Design review: a minibinder against the Poecilia L1 RRM domain-containing protein

The target is an L1 transposable element RRM domain-containing protein from Poecilia, and the sequence used here may be one domain of it.

Target sequence: SKLSSTVDMRFVELNGSISSLKAALSDISDRVTSTEAAVVSQNIRIVGIQEKSENGRPTDFVCKLLPKLLGEDNFDRPIEVDRAHRSLSQAKDGKARAIIVRLHFFQEKERMLQMAREKGPLQYDGRLVFIFPDLTSAVMKKRQAFQAIREQCRAKGIRYGFGYPAQFLVTVNNNTATFDTP

The site spans helices, strands and loops, combining hydrophobic patches and exposed strand edges with many basic side chains. The starting design, a 72-residue minibinder, meets it with two helices, short strands and connecting loops.

Starting binder sequence: DDDYDEFANILYEELKEAYKAAESSGAPFPPPSSKFDVYFPPPPSSKLSKEEALEFVLDLAKTIGGKLTNNQ

Computed backbone of the complex, before any changes:
């Protein structure tokens, strides 16, 4: 009938519109992800520094802090820090929020992560301090998904960690095994 | 409300406990390979032989459906 044929054509048009909207949403999502990646690419996170240690001048504090943590001998010139600030989240249960640091040069970020890896545990004012790469939300969530596997490795005495972007790494017999998904 | 801050706090506490346990043993441990940007020191004593540890990793690869990628 004419009515049935008209309804069928409208349904096909709706499905085409839904497909177009899904494609547009996917494109927007990809562009947001790419923008986020560019923003975090030069950032590190310093975790373990007591709140207010920066005395209202976080960028100056970090410029002095990083050589103290990583070894003054490793820095033949002052570190170029574009800005540093505490994370905008609420402080909880007396835990210090991370200090987010944007380094002027991407190569300095990679060098500092390498120095921290080689030096082992860092300390400031009697407290352990760790330097993490800043990550997009998507990469961070992929790393989070390995929680149950991390617990298994820890219980069995297996050395483990993360590699960029969201690789779970396991060391067995001096070899490193890599897992891209949990 | 930053999900990364929550994850970072979890990692901080895990790392603190791992290094405390490793320090108690007094034994040094080598730095990890260059691939790690976050790593956990091994516990003071391994519960598995080298063969059992390899078997665990192979079983893990089978269980989670990911690919085992060896580097080094």
């Amino acid at each position: 009938s004419k009515l049935s044929s008209t309804v069928d054509m409208r349904f096909v048009e709706l499905n085409g519109s839904i497909s177009s909207l899904k494609a547009a949403l996917s494109d927007i999502s990809d562009r947001v992800t790419s923008t986020e990646a560019a923003v975090v690419s030069q950032n590190i996170r310093i975790v373990g520094i007591q709140e207010k240690s920066e005395n209202g001048r976080p960028t100056d504090f970090v410029c002095k802090l990083l050589p103290k943590l990583l070894g003054e001998d490793n820095f033949d010139r002052p570190i170029e820090v574009d800005r540093a600030h505490r994370s905008l989240s609420q402080a909880k249960d007396g835990k210090a929020r991370a200090i987010i640091v944007r380094l002027h040069f991407f190569q300095e970020k990679e060098r500092m992560l390498q120095m921290a890896r080689e030096k082992g545990p860092l300390q400031y004012d009697g407290r352990l301090v760790f330097i993490f790469p800043d990550l997009t939300s998507a990469v961070m969530k992929k790393r989070q998904a390995f929680q149950a596997i991390r617990e298994q490795c820890r219980a069995k005495g297996i050395r483990y960690g993360f590699g960029y972007p969201a690789q779970f790494l396991v060391t067995v017999n001096n070899n490193t095994a890599t897992f891209d998904t949990p | 409300d930053d999900d990364y801050d929550e994850f970072a706090n979890i990692l901080y506490e895990e790392l603190k406990e791992a290094y405390k346990a490793a320090e108690s043993s007094g034994a040094p441990f080598p730095p990890p390979s260059s691939k790690f940007d976050v790593y956990f020191p091994p516990p003071p004593s391994s519960k598995l032989s080298k063969e059992e540890a390899l078997e665990f990793v192979l079983d893990l690869a089978k269980t989670i459906g990911g690919k085992l990628t060896n580097n080094q």

All structures and outcomes here are computed rather than measured, with each change in binding reflecting how a structure prediction model rates that variant's interface. Each round mutates the parent sequence, meaning the best binder so far, and is compared with it.

Round 1 is Ala53Val + Lys67Glu. In the binder's second helix, Ala53 grazes target Ile158 and Val172, and in its second strand, Lys67 grazes target Thr178. According to the structural model, binding is about unchanged, and the parent sequence stays. Val53 packs against both its neighbours and Glu67 pairs its backbone with target Thr178, but binder Lys50 loses a hydrogen bond to target Asn173. The gains and loss may cancel.

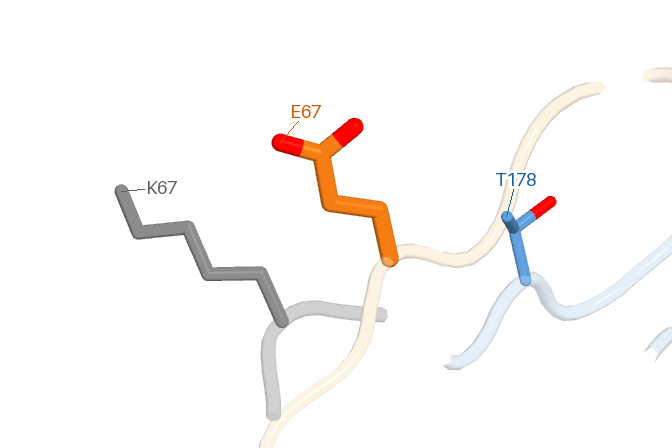
Lys67Glu beside target Thr178, with the old binder laid onto the new pose, the old side chain gray, the new one orange and the target blue. Throughout, dashed lines are the polar contacts of just the one model drawn; the text follows the consensus of the predictions, so the two can differ.

Round 2 is Tyr4Phe + Tyr19Phe + Leu60Ala. In the first helix, Tyr4 lies against target Arg45, Asp134, Leu135 and Met140 and hydrogen-bonds to the Pro133 backbone, while Tyr19 covers target Pro121 and Phe130. In the second, Leu60 contacts target Ile149 and Phe179. The prediction is a large regression from the parent sequence. Phe19 keeps its contacts, but Phe4 loses target Pro133 and Asp134, and Ala60 no longer reaches Ile149. The missing hydroxyl at position 4 and thinner packing at position 60 are both plausible causes.

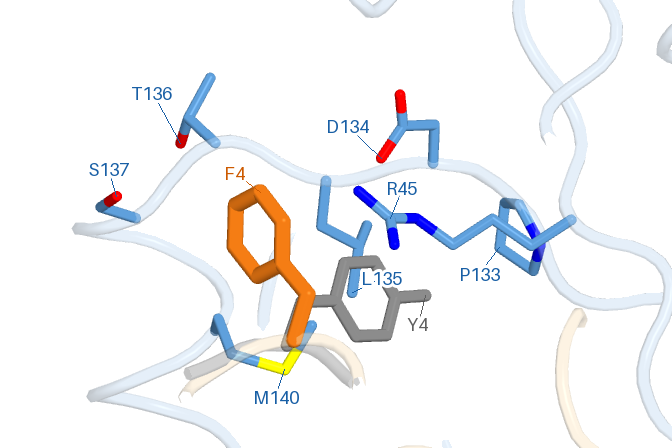
Tyr4Phe among target Arg45, Pro133, Asp134, Leu135 and Met140.

Round 3 is Tyr12Val + Phe40Met. First-helix Tyr12 rests on target Val47, Gly48, Leu128 and Phe130 and hydrogen-bonds to the Leu128 backbone. First-strand Phe40 both packs and pairs backbones with target Tyr160. The model points to a probable impairment. Met40 keeps both interactions, whereas Val12 gains target Phe132 but loses Gly48 and Leu128. Valine is probably too short to span this patch, and it has no hydroxyl to offer.

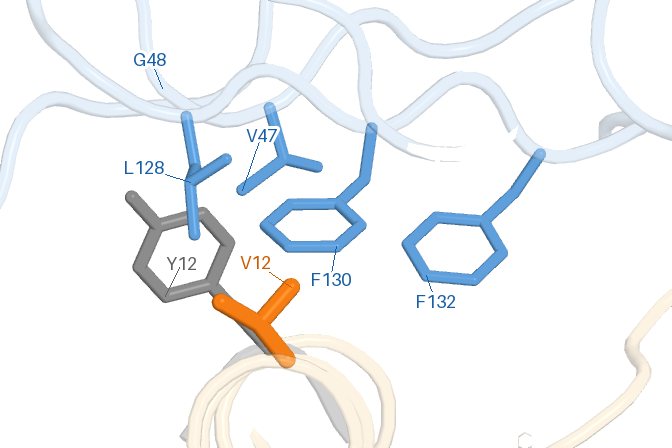
Tyr12Val with target Val47, Gly48, Leu128, Phe130 and Phe132.

Round 4 is Phe40Leu + Leu68Asn, changing the ring against target Tyr160 and a second-strand leucine against target Ala177. With these mutations, engagement is expected to be impaired. Leu40 retains its contacts, but Asn68 leaves target Ala177 and only brushes Thr176. A polar amide may be a poor substitute at this hydrophobic contact.

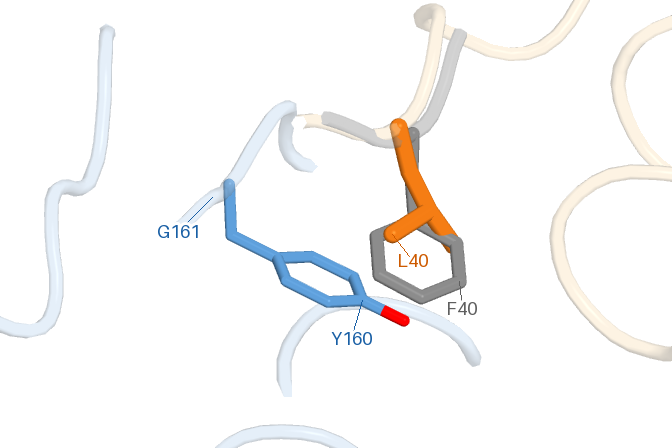
Phe40Leu beside target Tyr160 and Gly161.

Round 5 is Asp3Tyr + Glu14Tyr + Ile64Val. In the first helix, Asp3 skims target Met140, Lys141 and Gln144, and Glu14 forms salt bridges with target Arg150 and Arg154. Second-helix Ile64 contacts target Ile149, Phe179 and Pro182. Against the parent sequence, the variant ranks far lower for predicted binding. The model cannot place it reliably, so its contacts are unknown. Removing an acid from between two arginines is a reasonable suspect.

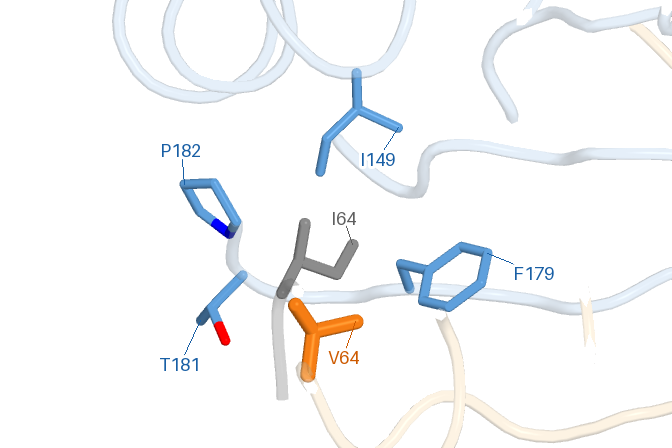
Ile64Val with target Ile149, Phe179 and Pro182.

Round 6 is Tyr19Ile + Ser33Gln. Tyr19 covers target Pro121 and Phe130, and loop residue Ser33 lightly touches target Arg117. Modelled recognition of the target is poorer. Ile19 keeps both partners and adds target Leu128, Gln33 stays peripheral, and binder Phe36 loses target Tyr160. The contacts offer no clear explanation.

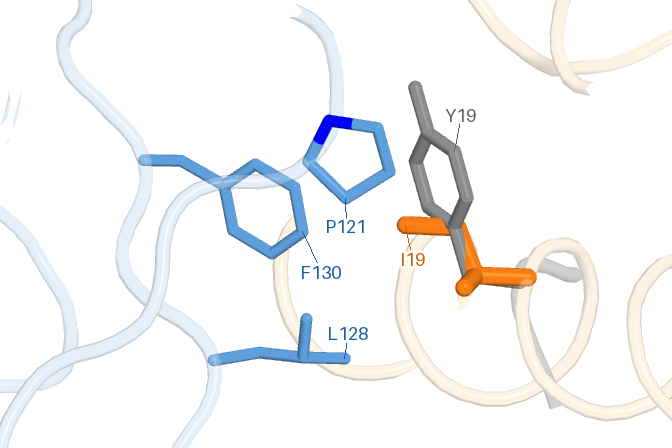
Tyr19Ile with target Pro121, Leu128 and Phe130.

Round 7 is Phe7Tyr + Phe40His + Leu48Phe. First-helix Phe7 sits among target Met140, Arg143, Gln144 and Phe162, Phe40 lies on target Tyr160, and loop residue Leu48 meets target Lys156. The structural model has binding decrease. His40 and Phe48 keep their partners, while Tyr7 trades target Phe162 for Leu135, and binder Val38 also stops packing against Phe162. The added hydroxyl may disturb this hydrophobic cluster.

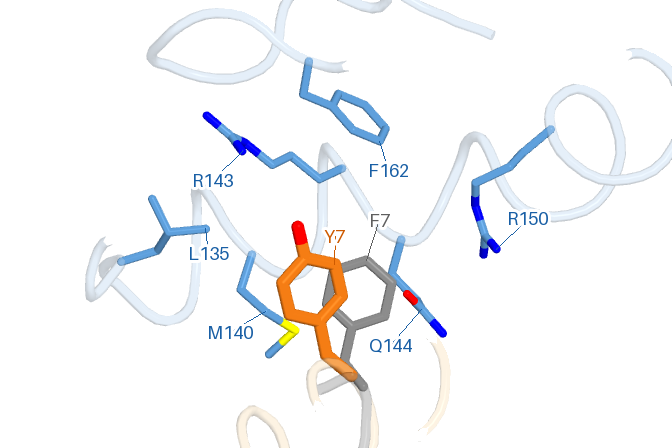
Phe7Tyr among target Leu135, Met140, Arg143, Gln144 and Phe162.

Round 8 is Tyr4Arg + Lys35Tyr + Phe40Val. Tyr4 occupies the patch around target Arg45 and Leu135, loop residue Lys35 skims the region of target Phe162, and Phe40 contacts target Tyr160. The computed result is a large step back. Arg4 gains a salt bridge to target Asp134, but loses Leu135 and the Pro133 hydrogen bond and sits close to Arg45. Contacts at the other mutated positions change little, so charge repulsion and the loss of Tyr4's interactions are likely contributors.

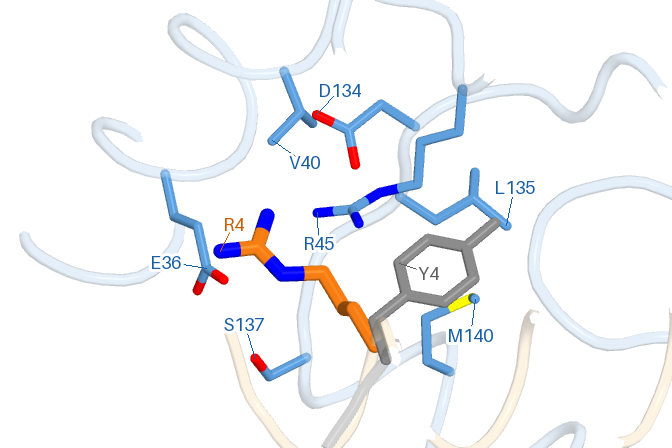
Tyr4Arg with target Arg45, Asp134, Leu135 and Met140.

Round 9 is Leu15Phe + Thr69Ile. First-helix Leu15 lies against target Phe130 and Phe132, and second-strand Thr69 grazes target Thr176. Impaired binding is the predicted result. Phe15 keeps both partners and Ile69 pairs its backbone with target Thr176, yet contacts with target Cys153, Tyr160 and Asn173 drop out elsewhere. The larger ring may shift how the binder sits.

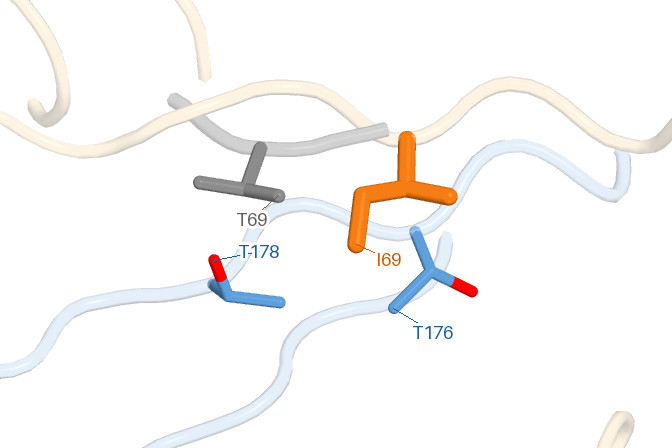
Thr69Ile beside target Thr176 and Thr178, with the old binder laid onto the new pose.

Round 10 is Glu13Arg + Pro31Asn + Phe40Val. First-helix Glu13 forms a salt bridge with target Lys95, loop residue Pro31 skims target Arg117, Glu118 and Arg159, and Phe40 contacts target Tyr160. If the binder takes these on, engagement is predicted to weaken. Val40 keeps its contacts, but neither Arg13 nor Asn31 finds a lasting partner, and the loop loses backbone hydrogen bonds to target Arg117 and Arg159. Charge reversal and a looser loop could both matter.

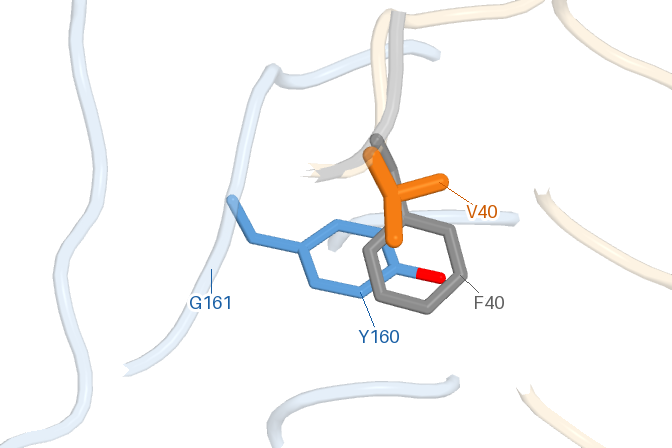
Phe40Val beside target Tyr160 and Gly161.

Round 11 is Phe7Leu + Asn70Leu. Phe7 contacts target Met140, Arg143, Gln144 and Phe162, while second-strand Asn70 has no stable partner. The variant ranks below the parent sequence for computed binding. Leu70 picks up target Asn175, but Leu7 loses Arg143 and Phe162. Together with the tyrosine variant, this suggests that phenylalanine has the size and nonpolar tip that suit position 7.

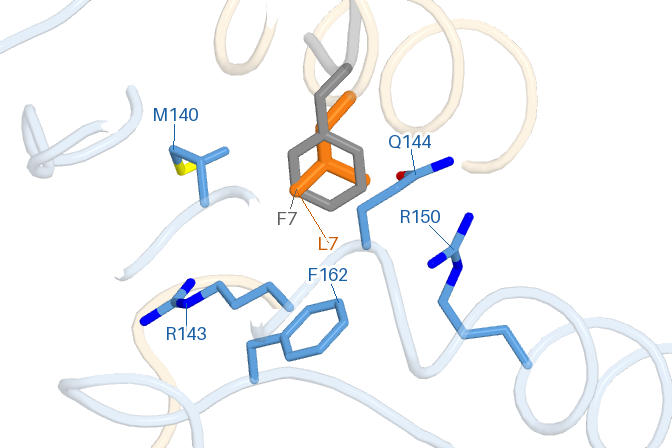
Phe7Leu among target Met140, Arg143, Gln144 and Phe162.

Round 12 is Leu11Ile + Pro43Tyr + Gln72Met. First-helix Leu11 rests on target Phe132, loop residue Pro43 meets target Gly157, and terminal Gln72 brushes target Asn175. Predicted recognition is far poorer. No dependable arrangement of the complex emerges, so contacts cannot explain the result. Either a beta-branched residue in the helix or a bulky replacement for proline might disrupt the fit.

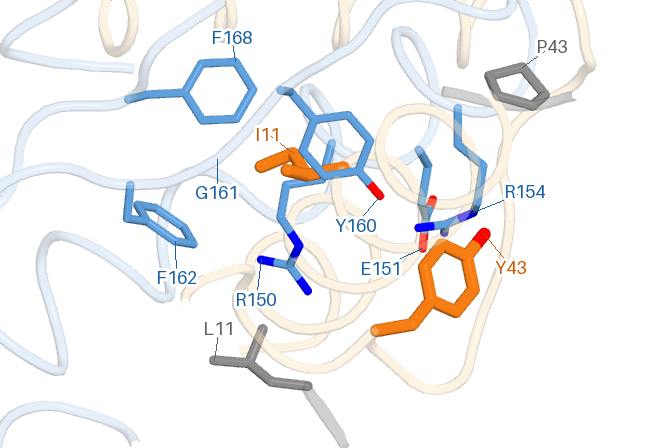
Leu11Ile + Pro43Tyr laid onto the earlier design's pose, with target Arg150, Arg154, Tyr160 and Phe162.

Round 13 is Leu15Trp + Ser33Gln + Ile64Leu. Leu15 contacts target Phe130 and Phe132, Ser33 grazes target Arg117, and Ile64 meets target Ile149, Phe179 and Pro182. According to the model, binding decreases. Leu64 keeps its partners and Gln33 hydrogen-bonds to target Thr176. Trp15 exchanges target Phe132 for Pro121 and Leu128, while binder Tyr19 loses target Phe130 and binder Phe40 loses its backbone pairing. As with phenylalanine, extra bulk at position 15 may displace other contacts.

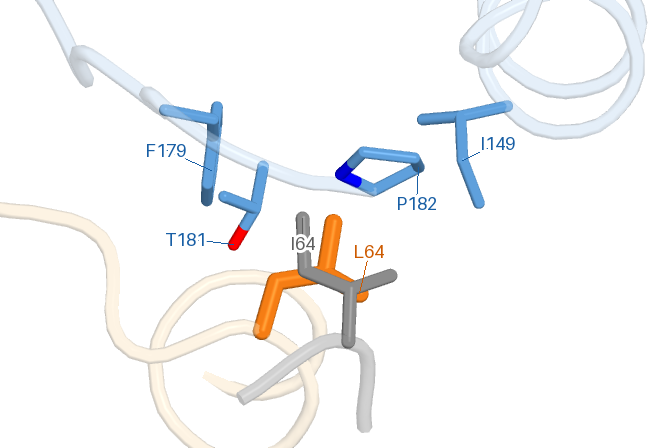
Ile64Leu with target Ile149, Phe179 and Pro182.

Round 14 is Glu14Trp + Phe56Ile. Glu14 bridges target Arg150 and Arg154, and second-helix Phe56 lies across target Gln152, Cys153, Lys156 and Ile158. The model reports a severe regression and cannot settle on a placement. Both variants with an aromatic residue at position 14 behave this way, which suggests that the acid matters, although neither isolates it and losing the Phe56 ring could also be costly.

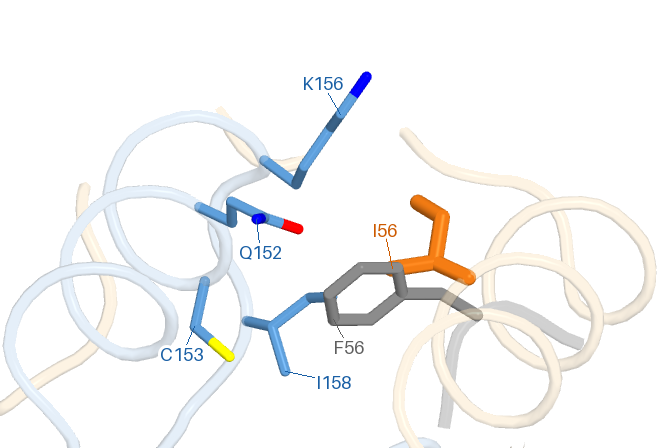
Phe56Ile with target Gln152, Cys153, Lys156 and Ile158.

Round 15 is Tyr12Leu + Ile64Leu. Tyr12 spans the patch from target Val47 to Leu128, and Ile64 sits on target Ile149, Phe179 and Pro182. The prediction is a probable loss of binding. Leu64 again keeps its contacts, while Leu12 holds target Val47 and Phe130 but loses Gly48 and Leu128, including the hydrogen bond. This echoes the valine variant and suggests that tyrosine's reach and hydroxyl are useful here.

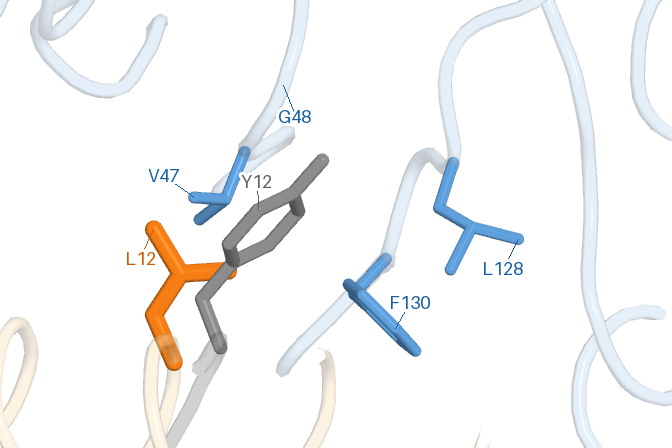
Tyr12Leu with target Val47, Gly48, Leu128 and Phe130.

Round 16 is Tyr39Arg + Asn71Asp. First-strand Tyr39 skims target Arg159, Tyr160 and Gly161, and Asn71 in the tail grazes target Thr176. With this pair, engagement is expected to suffer. Arg39 hydrogen-bonds to the backbones of target Arg117 and Glu118, and Asp71 bonds to target Asn174 and Thr176. However, binder Val38 and Phe40 lose their backbone pairing with target Phe162 and Tyr160. That strand pairing is probably worth more than the new bonds.

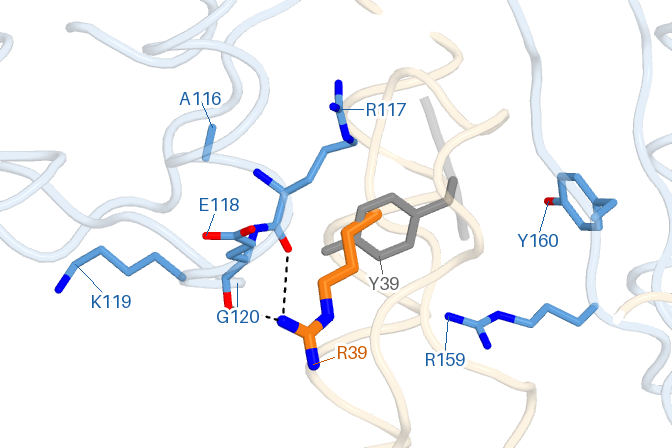
Tyr39Arg with target Arg117, Glu118, Gly120, Arg159 and Tyr160.

Round 17 is Ala8Asp + Ile10Glu, both in the first helix. Ala8 contacts target Phe132, and Ile10 only just reaches target Arg150. The prediction is an improvement, and the variant becomes the parent sequence. Asp8 forms a salt bridge with target Arg45 and packs against Val47, while Glu10 forms one with target Arg150. Binder Tyr4 moves its hydrogen bond from target Pro133 to the Leu135 backbone. Matching acids to nearby arginines likely explains the gain, though neither mutation is tested alone.

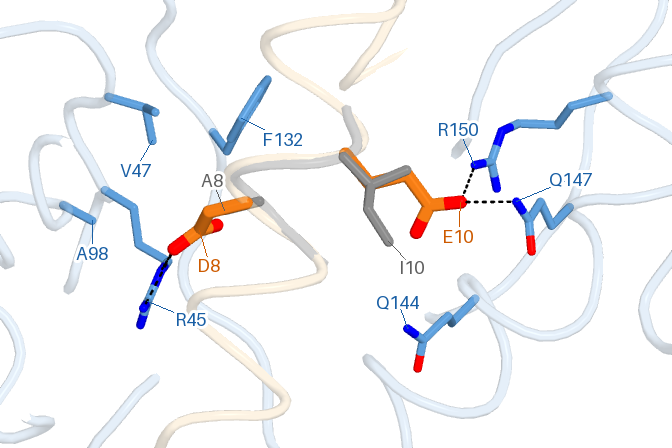
Ala8Asp + Ile10Glu with target Arg45, Val47, Phe132 and Arg150.

Round 18 is Ala18Arg + Ile64Tyr + Lys67Arg. First-helix Ala18 grazes target Arg154, Ile64 contacts target Ile149, Phe179 and Pro182, and in this parent Lys67 pairs its backbone with target Thr178. The variant ranks higher for predicted binding, and all three mutations are kept. Arg18 lies against target Tyr160. Tyr64 gives up target Pro182 but holds Ile149 and Phe179 and hydrogen-bonds to Gln152. Arg67 keeps the pairing, packs against target Thr178 and forms a salt bridge with Asp180. These side chains appear to reach new partners while preserving the main packing, but their shares of the gain cannot be separated.

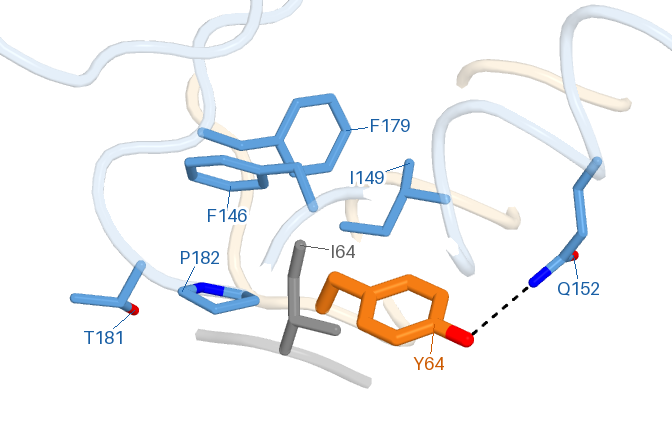
Ile64Tyr with target Ile149, Gln152, Phe179 and Pro182.

The best design overall carries Ala8Asp + Ile10Glu + Ala18Arg + Ile64Tyr + Lys67Arg. It ranks above the starting design for predicted binding, and its interface is modelled with confidence.

Final binder sequence: DDDYDEFDNELYEELKERYKAAESSGAPFPPPSSKFDVYFPPPPSSKLSKEEALEFVLDLAKTYGGRLTNNQ

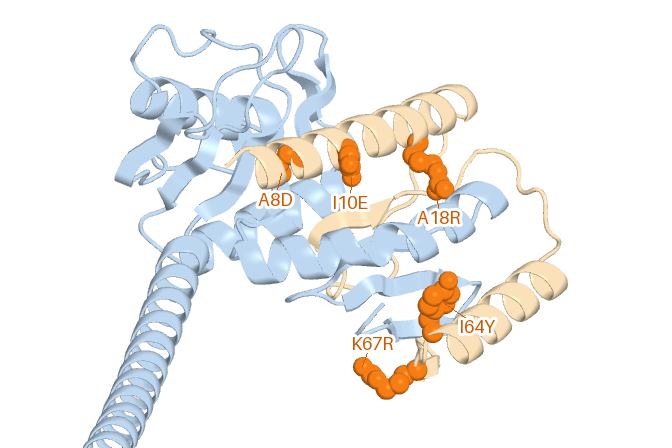
The whole final complex, with the target pale blue, the binder pale orange and the side chains that differ from the start as orange spheres.

The predictions favor a first helix that combines acids with well-fitted hydrophobic residues, although every preference here is inferred from mutations made in groups. Binder Asp5 and Asp8 pair with target Arg45, and binder Glu10 and Glu14 with target Arg150. Tyrosines at binder positions 4 and 12 supply packing and hydrogen bonds to the target backbone, phenylalanine suits position 7, and binder Leu11, Leu15 and Tyr19 cover the patch around target Phe130 and Phe132.

Further along, they favor keeping binder Asp37, Val38 and Phe40 paired with the target strand at Tyr160 and Phe162. Every variant replacing Phe40 ranks lower, though its own contacts do not show why. Large side chains at binder positions 56, 60 and 64 cover target Ile149, Ile158 and Phe179, with Tyr64 adding a hydrogen bond. Binder arginines fit at position 18, against target Tyr160, and at position 67, beside target Asp180.

The predictions disfavor positive charge near target Arg45, aromatic replacements for binder Glu14, smaller aliphatic residues at positions 7 and 12, extra bulk at position 15, and new contacts gained at the expense of the central strand pairing.